The surface this binder covers on the large ribosomal subunit protein bL27 of Pseudomonadota combines an exposed strand, a patch of aliphatic and aromatic side chains, and loops bearing charged residues. The binder, a 75-residue miniprotein, pairs its first strand with the exposed one and adds contacts from its second and third strands and second helix.

Target sequence: MGVKAYGNELIPAGSIIVRQRGTKFHAGDNVGMGKDHTLFAKIDGYVEFKTKGALNRKTVSIRPYTGSEE

Starting binder: DLEGYEPPAAIITIQDGKVVVRPFFIDKKGKPAGPVVSAPIDDLEALYKKIEKYVKDPEDVENIKKNVERLVANQ

Co-folded model of the target and the binder:
Amino acid sequence: MGVKAYGNELIPAGSIIVRQRGTKFHAGDNVGMGKDHTLFAKIDGYVEFKTKGALNRKTVSIRPYTGSEE
Amino acid sequence: DLEGYEPPAAIITIQDGKVVVRPFFIDKKGKPAGPVVSAPIDDLEALYKKIEKYVKDPEDVENIKKNVERLVANQ
Repeated sequence: MGVKAYGNELIPAGSIIVRQRGTKFHAGDNVGMGKDHTLFAKIDGYVEFKTKGALNRKTVSIRPYTGSEE
Repeated sequence: DLEGYEPPAAIITIQDGKVVVRPFFIDKKGKPAGPVVSAPIDDLEALYKKIEKYVKDPEDVENIKKNVERLVANQ
């Protein structure tokens, strides 16, 4: 994947994922949402963004780096 | 960067007394791409100067500042 800027770094639990404009991200696996819709990582891992279905639902998940790297 | 396919977003972390901010765009494949900037937690102005090189909209910069301050306050 030639577009990663993070170099395989894990982001630690507690990291904040903010939207800079009115883009609505849904909290996926291992992501929590604060009162002001701020998303945060619940576990260490890599951030994954997925756009799903005809509704173009943007979902942010954390892929865990545990066990067999899966 | 120059391609701008999705509205900008940012990931903010704190590690070893530094705030690390990753402003990013979602590319055509749905993957995050962007620079990595950091500064000591006690010199946030240095952090914001670096961020302003990549994030041009003042409203986006202000949103990053608010979230940096929140994360720092929870340390």

All structures and binding changes here are computed predictions, not observations. Each design makes several swaps in the baseline, the best binder so far, so no swap is tested alone. Swapped residues always belong to the binder, and the partners they touch to the target.

The first design combines p.Ala10Thr, p.Ile12Met and p.Lys31Ala. In strand 1, Ala10 and Ile12 form backbone hydrogen bonds with target Val18 and Ile16; Lys31 has no stable partner. This is likely a far poorer binder than the baseline. It cannot be placed reliably on the target, perhaps because the new side chains disturb strand pairing.

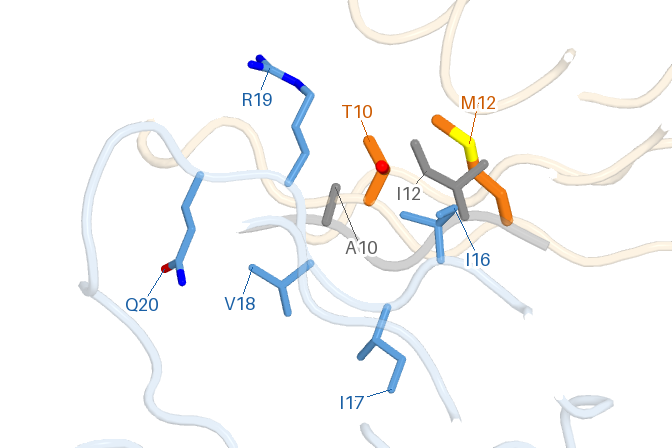
Swaps p.Ala10Thr and p.Ile12Met beside target Ile16 to Gln20, with old side chains gray, new ones orange and target residues blue. Throughout, dashed lines are the polar contacts of just the one model drawn; the text goes by what most predictions agree on, which may be fewer bonds.

Next come p.Ala10Arg, p.Phe24Gly and p.Asp27Ser. Ala10 pairs with target Val18; in strand 2, Phe24 rests against target Phe49 and Asp27 is free. Carrying these swaps, the binder is predicted to be severely impaired. No dependable complex emerges. Glycine removes an aromatic contact, and arginine may crowd the paired strands.

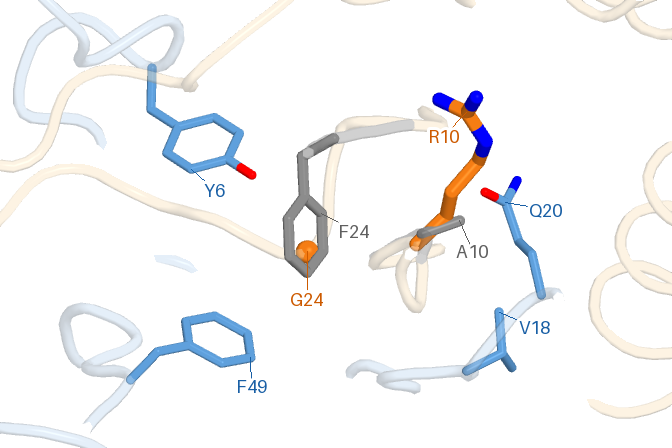
Swaps p.Ala10Arg and p.Phe24Gly, overlaid on the baseline, near target Val18 and Phe49.

Consider p.Glu6Lys, p.Asp57Ser and p.Leu71Arg. Glu6 has no lasting contact, loop residue Asp57 forms a salt bridge with target Arg21, and Leu71 in helix 2 leans on target Ile16. Under this variant, interaction is expected to be strongly disfavored. Its placement is uncertain, but losing a charge pair and putting charge against isoleucine could both cost.

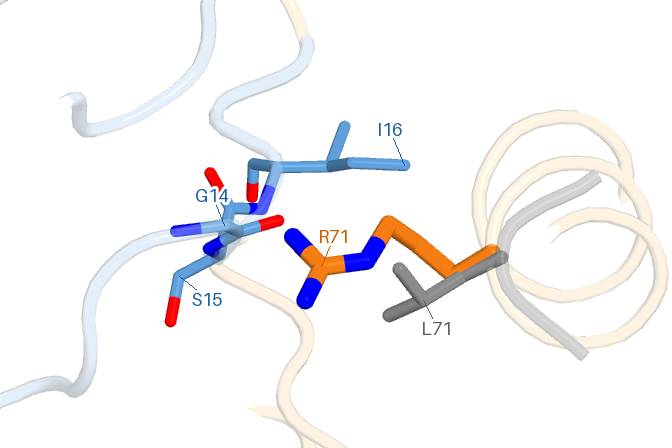
Swap p.Leu71Arg, overlaid on the baseline, near target Gly14, Ser15 and Ile16.

The swaps p.Pro32Ser, p.Asp57Phe and p.Leu71Trp revisit the contacts with target Arg21 and Ile16, and alter a strand 3 proline lying against target Tyr6 and Phe49. Given these, the binder will likely bind much worse. With no trustworthy arrangement to inspect, the suspects are lost charge, lost nonpolar contact and tryptophan's bulk.

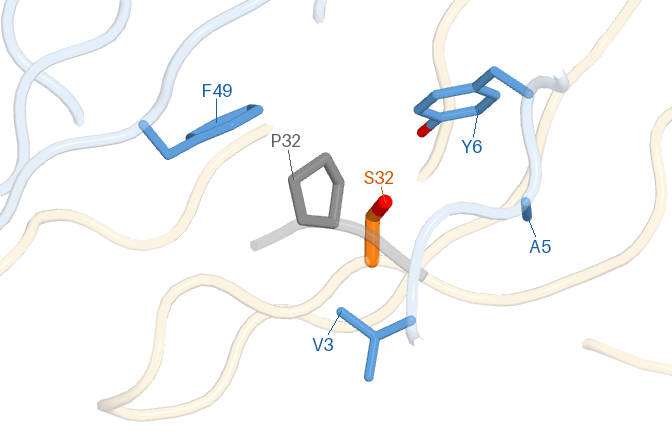
Swap p.Pro32Ser, overlaid on the baseline, near target Tyr6 and Phe49.

Within strand 1, take p.Ala9Leu, p.Thr13Ser and p.Gln15Glu. Ala9 touches target Phe25 and hydrogen-bonds to Gln20, Thr13 meets target Ile11, Pro12 and Ser15, and Gln15 is unengaged. This is probably a better binder, and it becomes the baseline. Leu9 contacts target Val18 and Gln20, pairing backbones with Val18. Ser13 hydrogen-bonds to target Ser15, and both Ser13 and Glu15 touch target Pro12. Leucine plausibly buries nonpolar surface that alanine cannot reach.

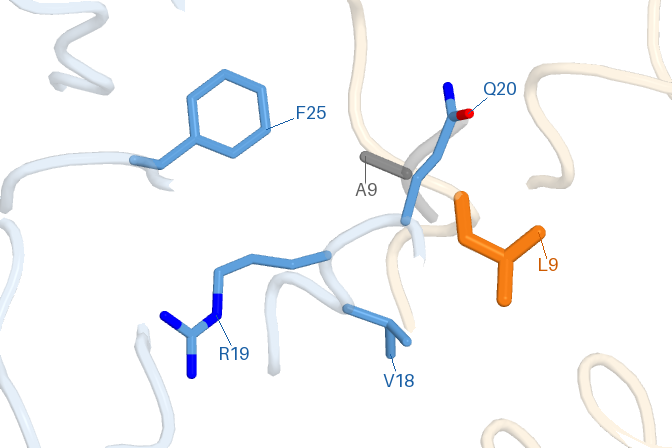
Swap p.Ala9Leu near target Val18, Arg19, Gln20 and Phe25.

Now come p.Phe25His, p.Glu59Arg and p.Arg70Ala. Binder Phe25 only grazes the target. In helix 2, Glu59 and Arg70 form salt bridges with target Arg21 and Asp36, and Arg70 also hydrogen-bonds to Thr38. Relative to the baseline, the set is predicted to disfavor complex formation strongly. The binder finds no clear position. Alanine cannot keep a salt bridge, and Arg59 may repel target Arg21.

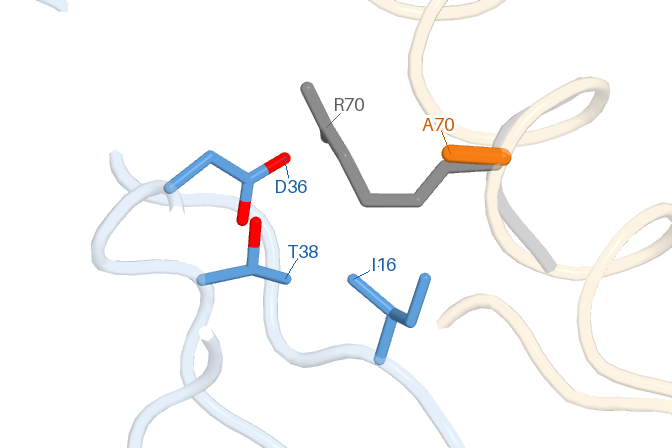
Swap p.Arg70Ala, overlaid on the baseline, near target Ile16, Asp36 and Thr38.

Another design brings p.Pro8Ala, p.Lys31Asn and p.Pro32Val. Pro8 sits against target Ile17, Phe25 and Phe49, while Lys31 and Pro32 lack steady partners in this baseline. The result is likely a better binder, and all three swaps carry forward. The Ala8 backbone hydrogen-bonds to target Gln20 and Thr23, Val32 meets target Tyr6 and Phe49, and Leu9 reaches target Val60. Unlike proline, alanine has a backbone NH to donate, which may help extend the strand pairing.

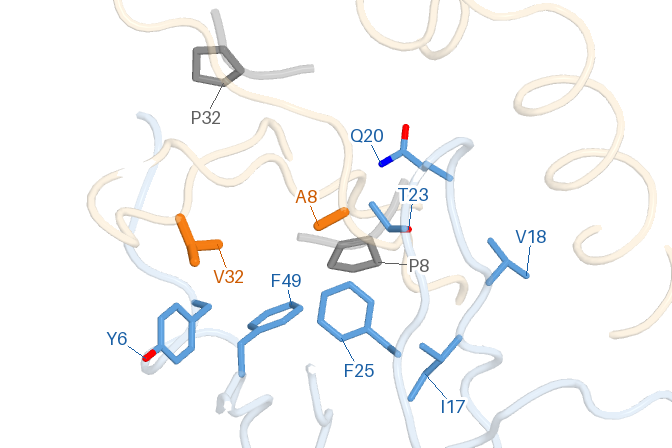
Swaps p.Pro8Ala and p.Pro32Val near target Tyr6, Gln20, Thr23, Phe25 and Phe49.

Take p.Leu9Tyr, p.Ala10Phe and p.Asp60Lys. Leu9 now nestles among target Ile17, Phe25, Phe49 and Val60, Ala10 pairs with Val18, and Asp60 in helix 2 engages Gln20 and Arg21. With these swaps, modelled binding is greatly impaired. The geometry is unresolved; the rings may be too large, and lysine brings like charge toward target Arg21.

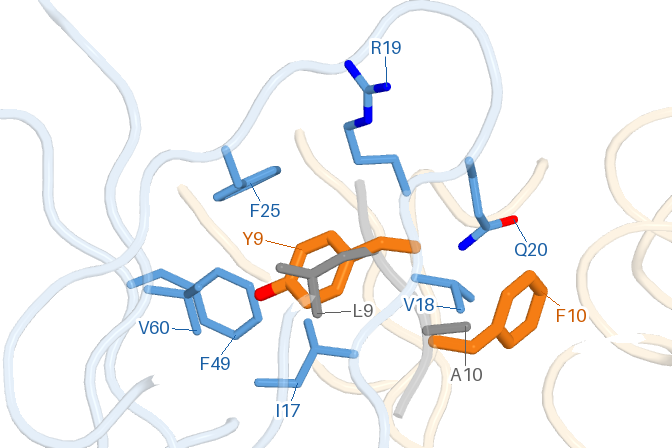
Swaps p.Leu9Tyr and p.Ala10Phe, overlaid on the baseline, near target Ile17, Val18, Phe25 and Phe49.

Next are p.Glu6Lys, p.Ile11Tyr and p.Arg70His. Glu6 is free, binder Ile11 touches target Ile11 and Val47, and Arg70 holds target Asp36 and Thr38. Under this variant, interaction is predicted to be heavily disfavored. Tyr11 keeps those neighbors and adds target Ile17, but His70 disengages, and binder Ala8 and Ser13 lose hydrogen bonds. Histidine is probably too short and too weakly charged, while tyrosine may displace the strand.

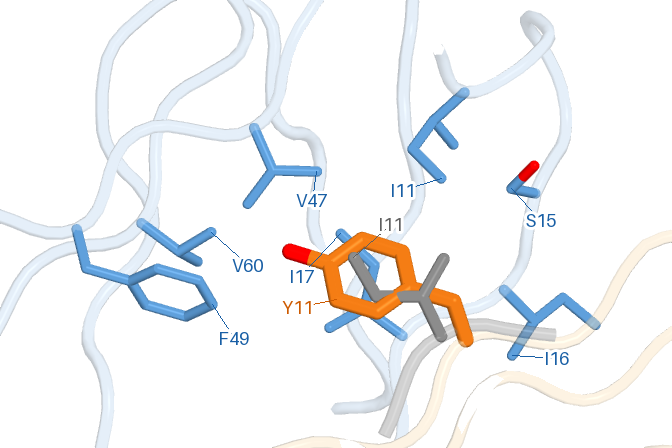
Swap p.Ile11Tyr near target Ile11, Ile17 and Val47.

The set p.Arg22Ile, p.Asp60Leu and p.Asn63Tyr replaces polar residues. Arg22 in strand 2 forms a salt bridge with target Glu9, Asp60 hydrogen-bonds to the target's Arg21 backbone, and Asn63 skims Val18 and Arg19. Given these, the binder will likely bind far worse. Ile22 touches Glu9 without a charge pair, Leu60 loses contact, and Tyr63 meets Val18. Nonpolar side chains seem poor partners for these polar loops.

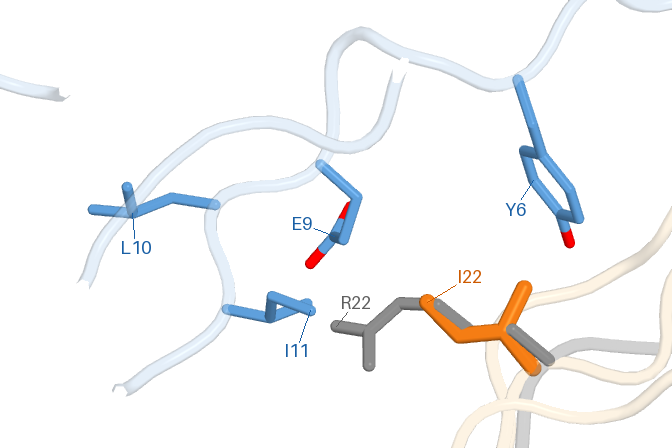
Swap p.Arg22Ile near target Tyr6, Glu9 and Ile11.

Consider p.Pro7Ile, p.Leu9Glu and p.Phe25Trp. Pro7 lies against target Gln20, which binder Phe25 just brushes, and Leu9 occupies the hydrophobic patch. The verdict is probably a much worse binder. No reliable placement is found; burying glutamate's charge among nonpolar residues is a plausible cause.

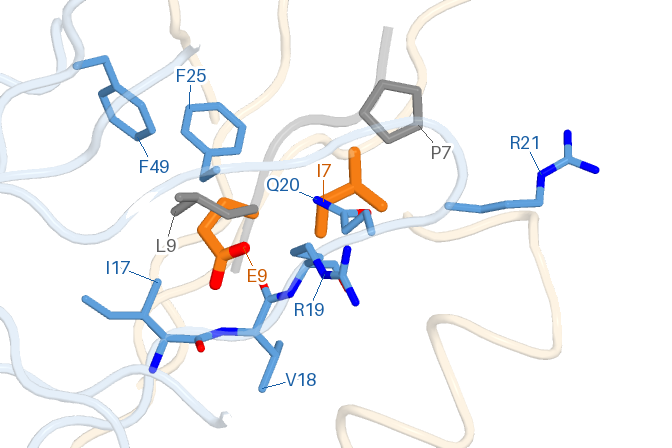
Swaps p.Leu9Glu and p.Pro7Ile, overlaid on the baseline, near target Ile17, Gln20, Phe25 and Phe49.

With p.Ala10Gly, p.Glu15Lys and p.Asp57Gly, the old residues contact target Val18, Pro12 and Arg21, respectively. Relative to the baseline, these swaps seem, as modelled, to disfavor the complex sharply. The new contacts cannot be established. Glycine may loosen the paired strand, and the Asp57 salt bridge cannot survive.

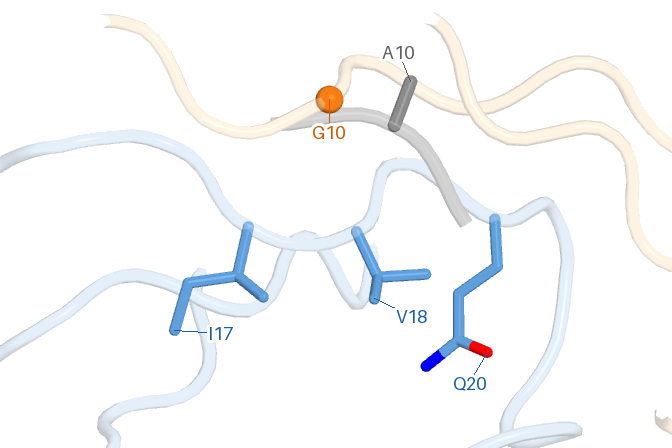
Swap p.Ala10Gly near target Ile17, Val18 and Gln20.

Now take p.Asp1Ser, p.Pro23Leu and p.Ile26Met. Asp1 is unengaged; in strand 2, Pro23 grazes target Gln20 and Ile26 grazes target Phe25 and Phe49. This is likely a better binder, and it becomes the baseline. Met26 settles against both rings, while Ser1 and Leu23 make only glancing contact. Methionine's flexible reach may explain the gain, which comes despite lost hydrogen bonds to target Gln20.

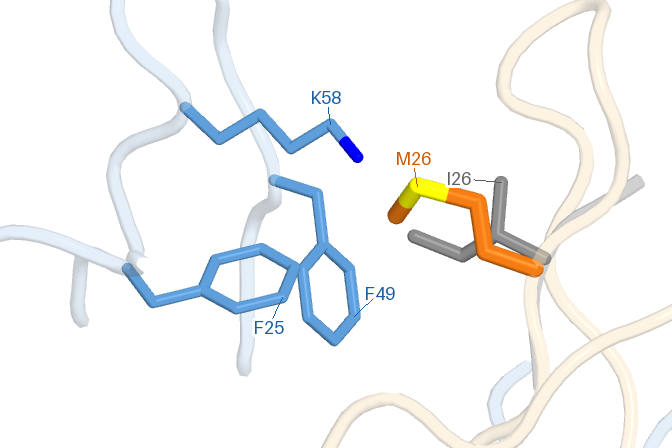
Swap p.Ile26Met near target Phe25, Phe49 and Lys58.

Then come p.Ala8Ile, p.Ile12Val and p.Arg70Lys. Ala8 bonds to target Gln20 and Thr23, Ile12 to Ile16, and Arg70 to Asp36 and Thr38. Carrying these, the binder is greatly impaired in predicted binding. Strand pairing persists, but the bonds to Thr23, Asp36 and Thr38 vanish, and binder Met26 and Val32 leave the aromatic patch. Ile8 may crowd that region, and lysine apparently cannot reproduce arginine's hydrogen-bonding geometry.

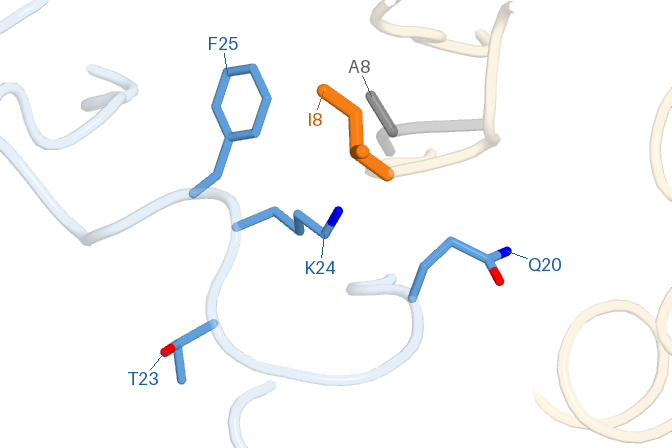
Swap p.Ala8Ile near target Gln20, Thr23 and Phe25.

The swaps p.Ile11Gln, p.Met26Leu and p.Leu71Asp alter nonpolar contacts. Binder Ile11 meets target Ile11, Ile17 and Val47, Met26 meets Phe25 and Phe49, and Leu71 meets Ile16. Here interaction is expected to be strongly disfavored. No convincing complex forms, possibly because glutamine and aspartate must shed water without gaining polar partners.

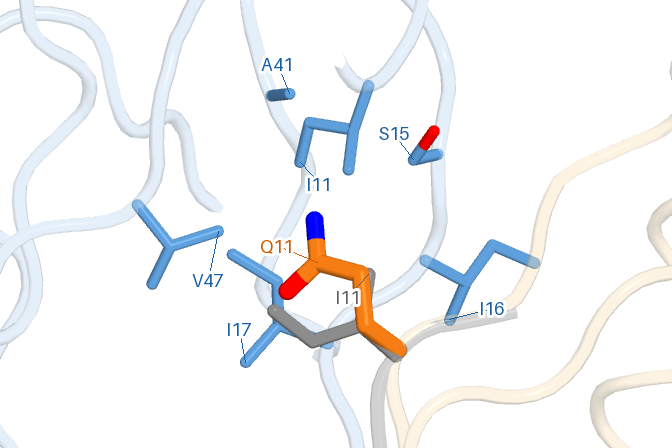
Swap p.Ile11Gln, overlaid on the baseline, near target Ile11, Ile17 and Val47.

Next are p.Gly34Leu, p.Val55Ile and p.Asn63Asp. Loop residue Gly34 pairs backbones with target Lys4, while Val55 and Asn63 brush Gln20 and Val18. Given these, the binder will likely bind about the same, and the baseline stays. Leu34 trades the backbone bond for contact with target Glu9, Val32 loses target Phe49, and Ile55 and Asp63 remain peripheral. The gains and losses may cancel.

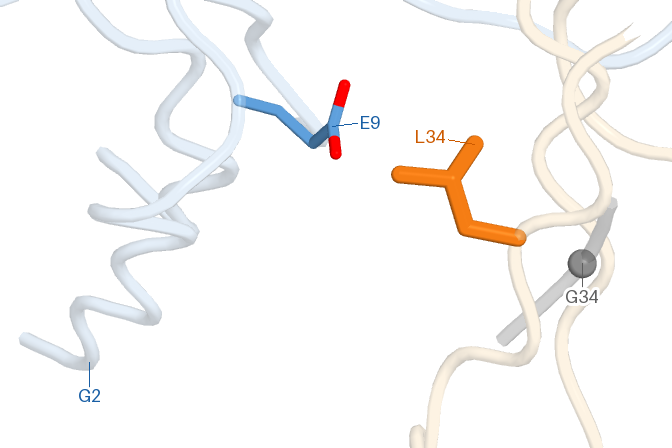
Swap p.Gly34Leu near target Gly2 and Glu9.

Consider p.Ala8Gln, p.Met26Asn and p.Val32Asp, at positions that together cover target Phe25 and Phe49. This is probably a far worse binder. It shifts on the target: Gln8 only grazes Arg19, Asn26 disengages, and Asp32 forms a salt bridge with Lys58. That charge pair seemingly cannot repay the lost nonpolar cover and backbone bonds.

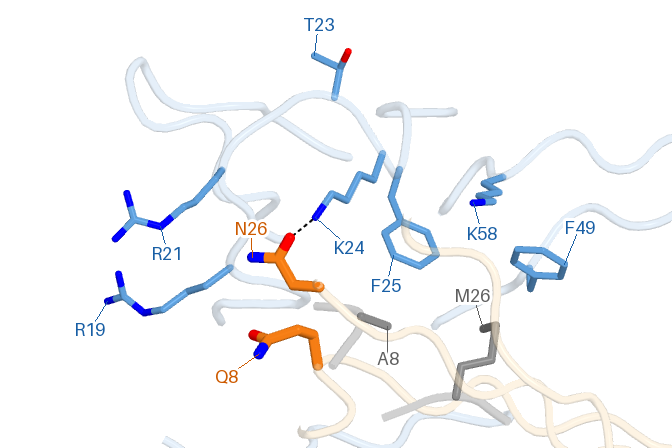
Swaps p.Ala8Gln and p.Met26Asn near target Arg19, Phe25, Phe49 and Lys58.

The best design overall carries p.Asp1Ser, p.Pro8Ala, p.Ala9Leu, p.Thr13Ser, p.Gln15Glu, p.Pro23Leu, p.Ile26Met, p.Lys31Asn and p.Pro32Val. Its interface is confidently modelled, and it is predicted to bind far better than the start.

Final binder: SLEGYEPALAIISIEDGKVVVRLFFMDKKGNVAGPVVSAPIDDLEALYKKIEKYVKDPEDVENIKKNVERLVANQ

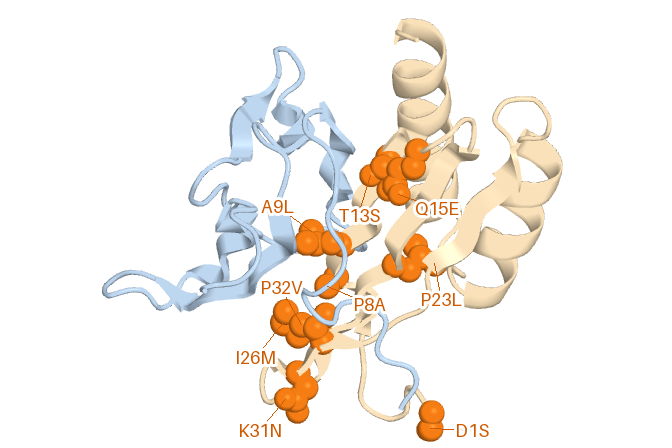
The final complex, with the target pale blue, the binder pale orange and side chains changed from the start as orange spheres.

For this target, the predictions favor a binder strand whose positions 8, 10 and 12 pair with the backbone of target Gln20, Val18 and Ile16, with compact alanines at 8 and 10. They favor nonpolar cover for target Ile17, Phe25, Val47, Phe49 and Val60, supplied by binder Leu9, Ile11, Phe24, Met26 and Val32, plus Leu71 against target Ile16. Around that core they favor matched polar partners: binder Arg22 for target Glu9, Asp60 for target Arg21, and Arg70 for target Asp36 and Thr38.

Although grouped swaps leave individual effects uncertain, the predictions argue against polar or charged residues on the hydrophobic patch, bulky residues at binder positions 8 and 10, glycine at 10, aromatic rings at 9 and 11, and replacing binder Asp57 or Arg70, the latter even with lysine.